# Fitting a nanobody to a bacterial adhesin

How do you grip a surface that mixes exposed backbone, hydrophobic side chains and charge? This site on a bacterial adhesin has a glycine-rich loop, methionines on neighbouring strands, an arginine and several acidic residues. A binder has to cover the nonpolar parts without burying polar groups unpaired.

Target sequence: MKKHLTGMIVTGLLSAPALAQEFTCQLENNKYVSVVVEKGKTPAYRYGTLAKPEITLPVKGNAKNGVYVGQTMFSGGGSAYIRFENGPFNYVVYSGMGRGWEFTGLAVYKGDKVINKKVCKTDLGIYDVLNYGLPEDESGEIYAMDPNSQ

Starting nanobody (VHH): QVQLVESGGGMVQPGGSLRLSCAASGFTISSNEMSWVRRAPGKGPEWVSTIGGSDKDTSYADSVKGRFTISRDNAKNTLYLQMNSLKPEDTALYYCTANVRLSTSGSRKDRFYWGQGTQVTVSS

Backbone model:
């Protein structure tokens, strides 16, 4: 009897809300991109209006649907990203800053080529994604955003 | 494990002062570039100040030059930001950052770290 309440308390840690975080930005085309990260769970990517997502990742059943993180150091700062695989496409949400520059946005890749890039109109929130135990890319240079290297 | 913990934020009136601290563990700050970065509500991050190889190797954003002073106490492994003549536009979440270089060849790579931030609010 009382063990049910103890078990409910354990299962009552509903996705550990203190550990879950949403990173959301309004893009220059007035659409929103958001990433929800929670320790121990697959992150979720959403793109569209606030009322209705148009794209949701990862897509289940896709052979290439992994989620990865990466970072690059720069003088006075660094950049971080979360990358959602969707077959040959990669949806990369990233934030970066250094001395006298910053950039937060969405880049969509097909293979190694950027096919869509949108700048965020709102503030950075993505940098903490490295703290959620996601697999880290061995080299993040393809997806790094440094104005000096673009 | 590398950890950065900021403190000393709070609410002050314009013209006031605050001193921020960043306690570092898991690496020695004297051998690494350390920075302060701030994020105002609804805005992206802004670099504030950097200290490098020596305690006199300092640089500042134009918006804070002459008002803010970065320093560190290597014996306490702590980074500081002295903020004077504060303005409402200095209101932000302030982060300590480190570019940490590790000498171990097999398990850890050089990495960029951020703390959780400390809130500074300057309001009249």

All structures and outcomes here are computed, and none reflects a measured affinity. Numbering is sequential along each chain rather than by an antibody scheme.

Initially, the binder's framework residues Val37, Pro45 and Trp114 surround target Met97, while CDR3 reaches target Met73 and Glu136. Each candidate makes replacements in the binder's baseline, meaning the best design so far.

## 1. Positions 33, 35 and 112

This candidate has histidine in place of Glu33, tyrosine in place of Ser35 and tyrosine in place of Phe112. Glu33 hydrogen-bonds to the backbone of target Gly76, which Ser35 grazes, and Phe112 lies against target Gly77 and Gly78.

It ranks far lower, with no reliable binding geometry. Added bulk may crowd the glycine loop.

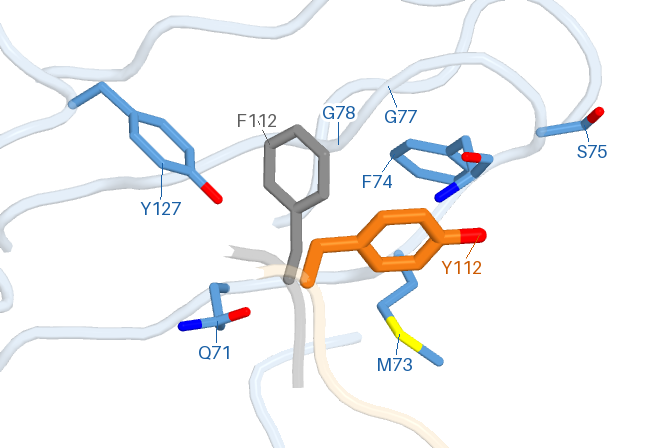
Tyrosine (orange) in place of Phe112 (gray), overlaid on the baseline pose, with target residues including Gln71, Met73 and Gly78 in blue. Only one of the repeated predictions is pictured each time, with dashes for its possible hydrogen bonds; the text counts only contacts that most of the models share.

## 2. Positions 110 and 112

Next come valine in place of Asp110, which contacts target Met73, and tryptophan in place of Phe112, whose backbone hydrogen-bonds to target Gln71.

Predicted binding is improved, and both enter the baseline. In a shifted pose, Trp112 keeps that bond and meets target Met73, Gly78, Ser79, Met97 and Tyr127, while Val110 only brushes Met73. The larger ring plausibly fills this patch better, although removing the aspartate's charge could also help.

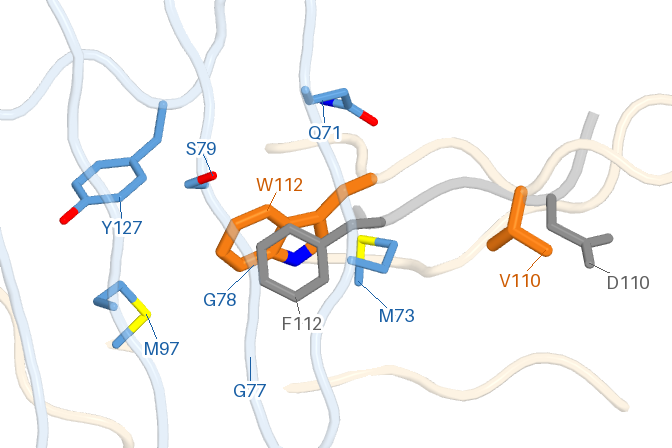
Tryptophan in place of Phe112 and valine in place of Asp110, with target Met73, Met97 and Tyr127.

## 3. Positions 50, 99 and 109

The replacements are tyrosine in place of Thr50, leucine in place of Asn99 and asparagine in place of Lys109. Thr50 and Asn99 lightly touch target Arg99 and Met73, respectively, and Lys109 hydrogen-bonds to the backbone of target Glu138.

The set is predicted to destabilize the complex severely, and no convincing pose emerges. Tyrosine may be too large, and asparagine lacks lysine's reach.

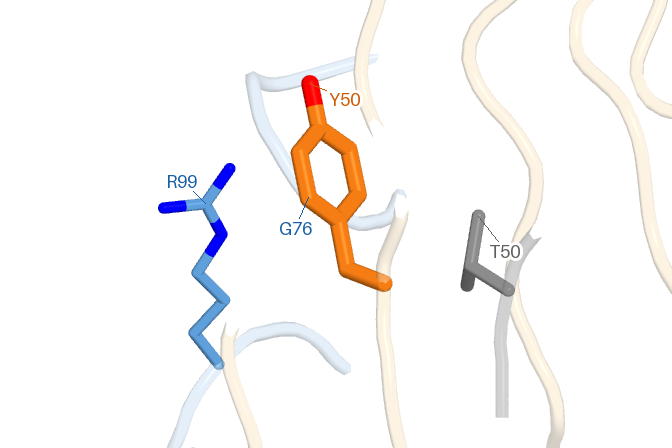
Tyrosine in place of Thr50, with target Gly76 and Arg99.

## 4. Positions 111 and 112

Here isoleucine goes in place of Arg111 and leucine in place of Trp112. Arg111 rests on target Leu130 and forms a salt bridge with Glu136, while Trp112 spans the target's methionine patch.

Predicted binding is greatly reduced, and the binder's placement is uncertain. Hydrophobicity alone seems a poor substitute for a charge pair and a broad ring.

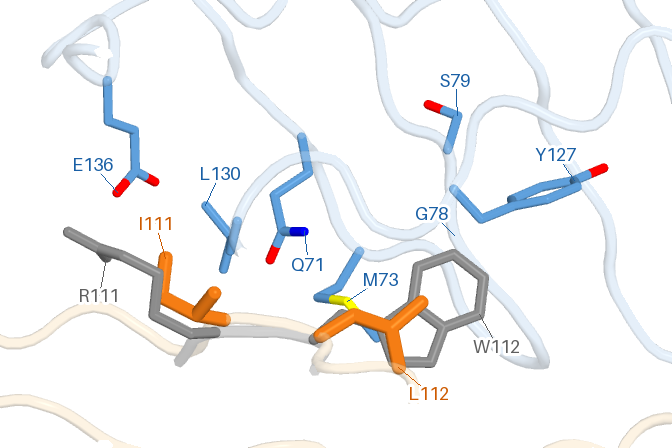
Leucine in place of Trp112 and isoleucine in place of Arg111, overlaid on the baseline pose with target Met73, Tyr127 and Glu136.

## 5. Positions 33 and 112

Glutamine in place of Glu33 accompanies threonine in place of Trp112. In this baseline Glu33 pairs with target Arg99, and Trp112 contacts target Met73, Met97 and Tyr127.

The candidate ranks far lower and has no dependable pose. Threonine probably leaves the patch uncovered, and glutamine cannot keep the salt bridge.

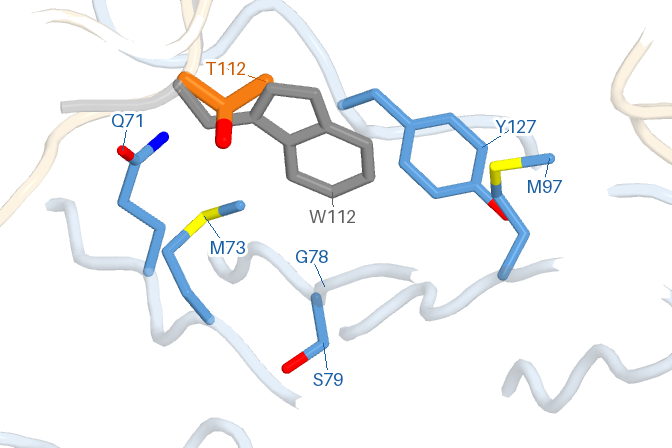
Threonine in place of Trp112, overlaid on the baseline pose with target Met73, Met97 and Tyr127.

## 6. Positions 111 and 113

This candidate carries tyrosine in place of Arg111, the partner of target Glu136, and aspartate in place of Tyr113. Both old residues lean on target Leu130.

Predicted binding is sharply reduced, with no trustworthy contacts to inspect. Making CDR3 more negative likely suits neither the target's leucine nor its nearby acids.

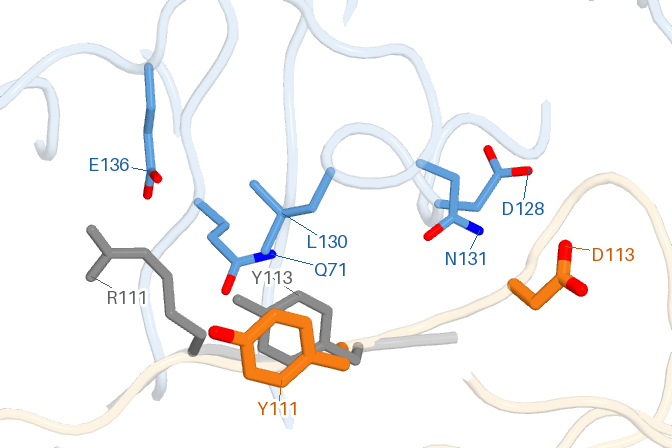
Tyrosine in place of Arg111 and aspartate in place of Tyr113, overlaid on the baseline pose with target Asp128, Leu130 and Glu136.

## 7. Positions 111, 112 and 113

Now serine stands in place of Arg111, phenylalanine in place of Trp112 and leucine in place of Tyr113. The old stretch covers the target's methionine patch, Leu130 and Glu136.

Together they are predicted to destabilize the complex strongly, leaving the pose unresolved. Phenylalanine is tolerated in the starting design, so the combined loss of surface and charge is a likelier cause than that ring alone.

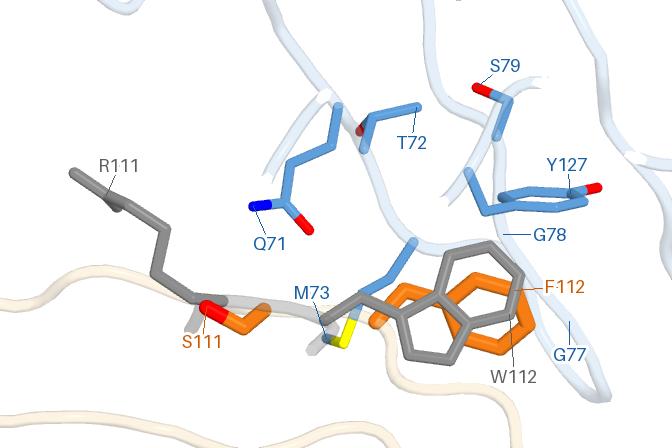
Phenylalanine in place of Trp112 and serine in place of Arg111, with target Gln71, Met73 and Tyr127.

## 8. Positions 33, 50 and 111

The candidate has aspartate in place of Glu33, isoleucine in place of Thr50 and asparagine in place of Arg111. Glu33 pairs with target Arg99, which Thr50 skims, and Arg111 pairs with target Glu136.

It ranks much lower, without a credible docking arrangement. Shortening the acid and removing the base may disrupt the salt bridges.

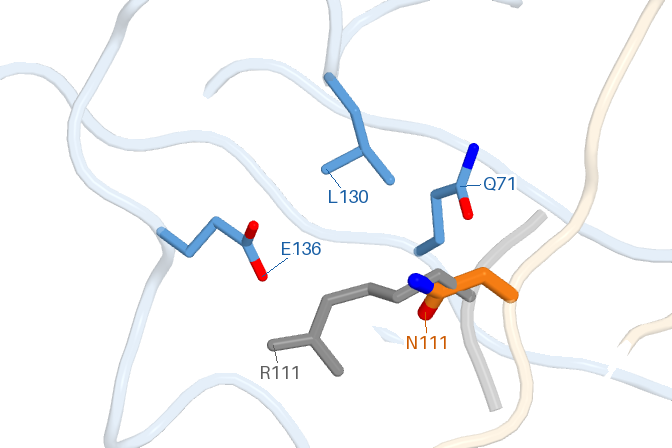
Asparagine in place of Arg111, with target Gln71, Leu130 and Glu136.

## 9. Positions 108 and 110

Proline in place of Arg108 comes with asparagine in place of Val110. Arg108 has no persistent target contact, and Val110 just reaches target Met73.

The pair is predicted to stabilize the complex and is carried forward. The pose shifts: Asn110 settles against target Met73, and binder Glu33 hydrogen-bonds to target Ser75 and the Gly76 backbone. Pro108 has no lasting contact either, so any contribution may come from stiffening CDR3.

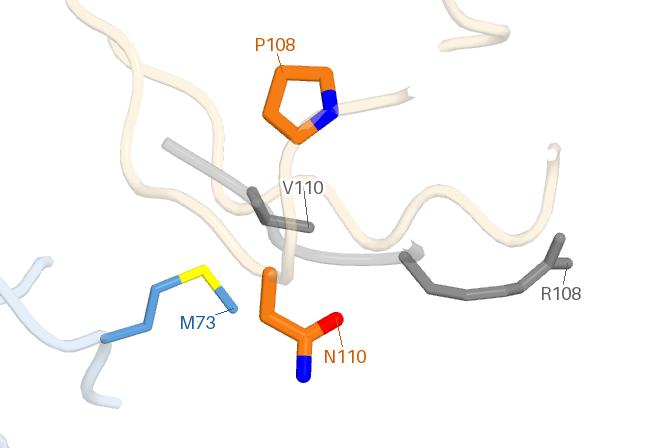
Asparagine in place of Val110 and proline in place of Arg108, with target Met73.

## 10. Positions 107 and 111

Here glutamate goes in place of Ser107, which has no regular target partner, and tryptophan in place of Arg111, still paired with target Glu136.

Predicted binding is greatly reduced. Trp111 contacts target Leu130, but the salt bridge disappears, and Glu107 finds no partner. A more negative loop beside an acidic surface is a plausible cause.

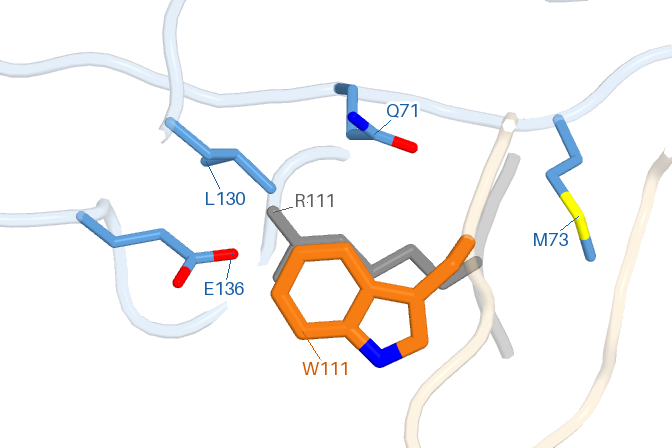
Tryptophan in place of Arg111, with target Leu130 and Glu136.

## 11. Positions 99, 110 and 111

The replacements are histidine in place of Asn99, valine in place of Asn110 and histidine in place of Arg111. Both asparagines touch target Met73, Asn99 also hydrogen-bonds to the target backbone at Phe74 and Gly77, and Arg111 pairs with target Glu136.

This candidate ranks higher and becomes the baseline. His99 and Val110 contact target Met73, and His99 keeps the Gly77 bond. His111 lies against target Leu130 and hydrogen-bonds to Glu136, which now forms a salt bridge with binder Lys109. Binder Arg39 also regains its starting salt bridge with target Asp123. Sharing Glu136 between histidine and lysine may help, but no replacement is tested alone.

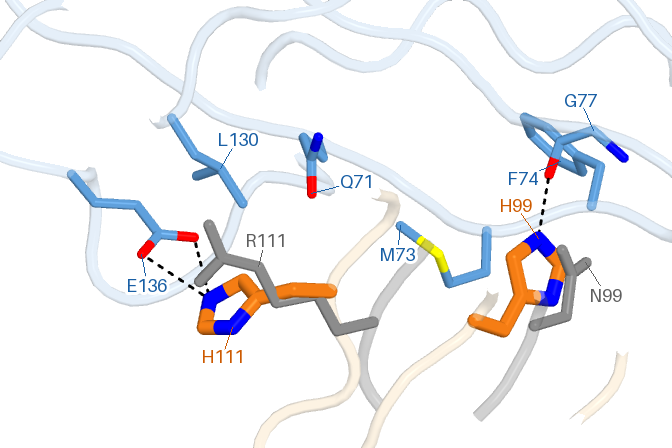
Histidines in place of Arg111 and Asn99, with target Met73, Gly77, Leu130 and Glu136.

## 12. Positions 50 and 111

Serine in place of Thr50 accompanies asparagine in place of His111. Thr50 grazes target Gly76 and Arg99, while His111 engages target Leu130 and Glu136.

Predicted binding is reduced. Ser50 brushes only Gly76, and Asn111 keeps Leu130 but loses Glu136. Binder Lys109 also loses a hydrogen bond to the backbone of target Asp137, suggesting a looser hold on the acidic loop.

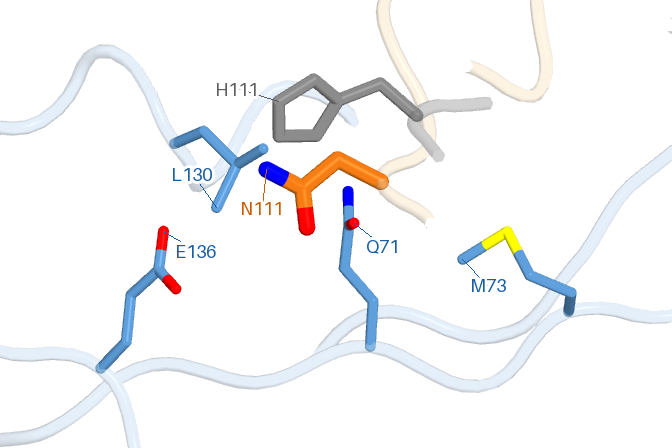
Asparagine in place of His111, with target Leu130 and Glu136.

## 13. Positions 101, 107 and 111

This candidate has threonine in place of Arg101, lysine in place of Ser107 and arginine in place of His111. Only His111 consistently touches the target, at Leu130 and Glu136.

It ranks lower. Arg111 contacts Leu130 and forms a salt bridge with Glu136, the other new residues remain unengaged, and binder Trp47 loses target Gly98. These contacts do not clearly explain the drop.

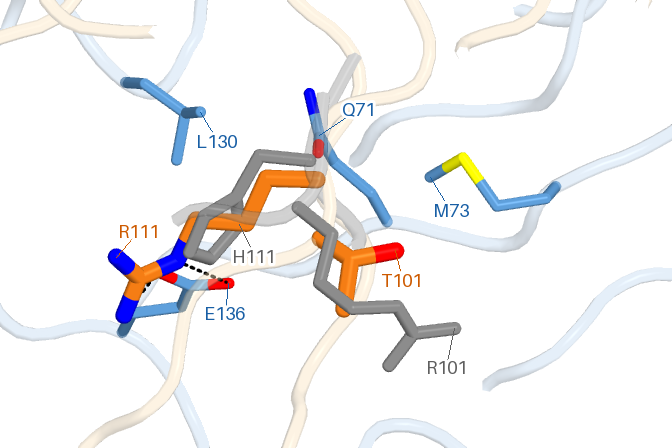
Arginine in place of His111 and threonine in place of Arg101, with target Met73, Leu130 and Glu136.

## 14. Positions 99, 105 and 111

Next are aspartate in place of His99, glycine in place of Ser105 and arginine in place of His111. His99 meets target Met73 and Gly77, His111 bonds to target Glu136, and Ser105 lacks a steady partner.

The combination is predicted to destabilize the complex severely, and no reliable pose remains. Burying a carboxylate near the glycine loop could be costly, and Gly105 may loosen CDR3.

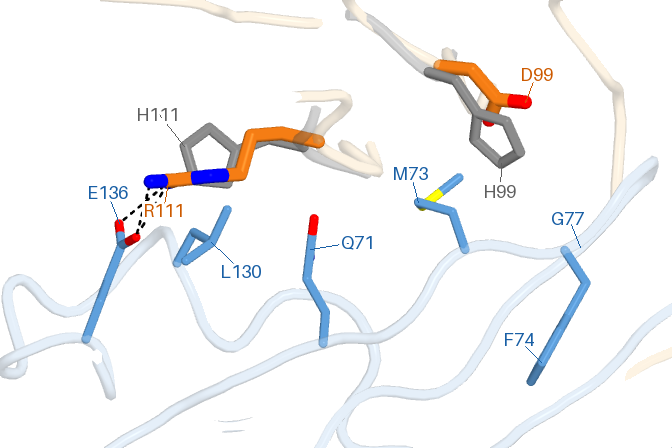
Arginine in place of His111 and aspartate in place of His99, with target Met73, Gly77 and Glu136.

## 15. Positions 55 and 111

Serine goes in place of Asp55, a CDR2 residue without sustained target contact, and tryptophan in place of His111, which bonds to target Glu136.

Predicted binding is reduced. Ser55 stays unengaged. Trp111 covers target Leu130 and Glu136 without the hydrogen bond, and binder Lys109 loses its salt bridge. The bulkier ring may disturb polar pairing around the glutamate.

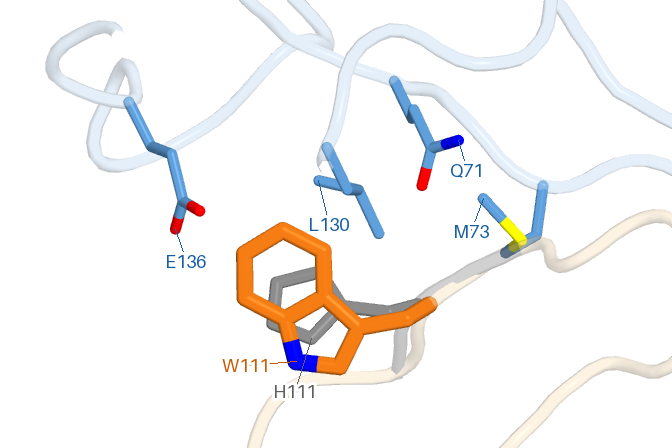
Tryptophan in place of His111, with target Leu130 and Glu136.

## 16. Positions 99, 110 and 111

The candidate carries asparagine in place of His99, threonine in place of Val110 and arginine in place of His111. Between them, the old residues contact target Met73, Gly77, Leu130 and Glu136.

It ranks far lower. Asn99 and Thr110 retain Met73, and Arg111 pairs with Glu136, but the Gly77 bond and this residue's Leu130 contact vanish, as does binder Lys109's bond to target Asp137. Several modest losses may add up.

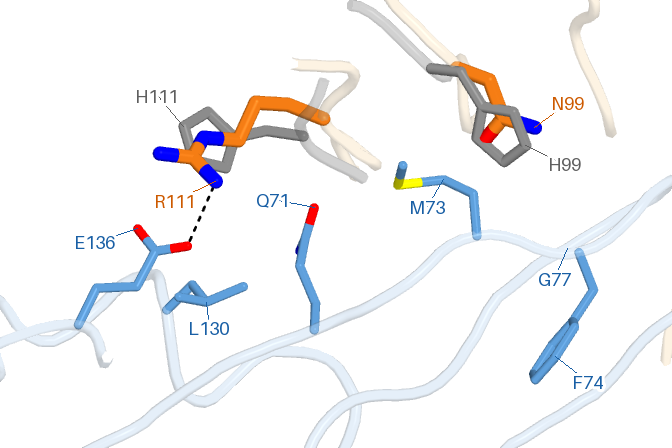
Arginine in place of His111 and asparagine in place of His99, with target Met73, Gly77 and Glu136.

## What this target wants

Candidate 11 is the overall best and ranks far higher than the start, from which it differs by His99, Pro108, Val110, His111 and Trp112.

Final sequence: QVQLVESGGGMVQPGGSLRLSCAASGFTISSNEMSWVRRAPGKGPEWVSTIGGSDKDTSYADSVKGRFTISRDNAKNTLYLQMNSLKPEDTALYYCTAHVRLSTSGSPKVHWYWGQGTQVTVSS

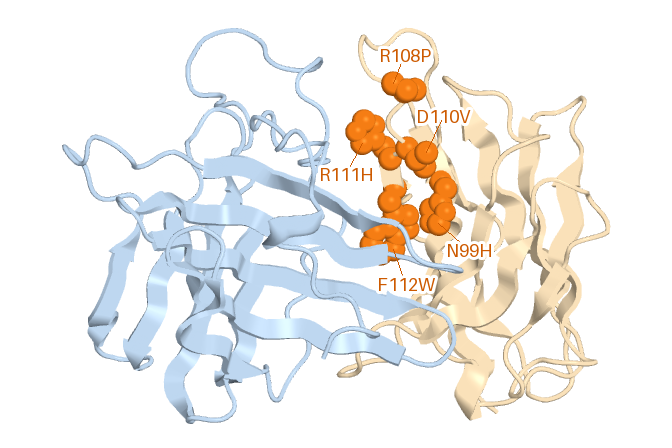
The whole final complex, with the target pale blue, the binder pale orange and side chains that differ from the start as orange spheres.

The predictions favor a broad aromatic ring at binder position 112, with tryptophan covering target Met73, Met97 and Tyr127. They favor histidine at 111, combining contact on target Leu130 with a hydrogen bond to Glu136, while binder Lys109 supplies the positive charge and Tyr113 adds nonpolar cover. Binder position 99 appears to suit a side chain that can hydrogen-bond to the glycine loop, and 110 a small neutral one, valine or asparagine, beside target Met73.

The favored design also keeps its supporting contacts: Val37 and Pro45 on target Met97, Trp114 on target Tyr127, Arg39 with target Asp123, Glu33 at target Gly76, and Trp47 and Ser59 at target Arg99.

The predictions disfavor shrinking position 112, adding acids to CDR3, enlarging position 50 and weakening the polar pairing around target Glu136. Because every candidate combines replacements, each of these single-position preferences remains an inference.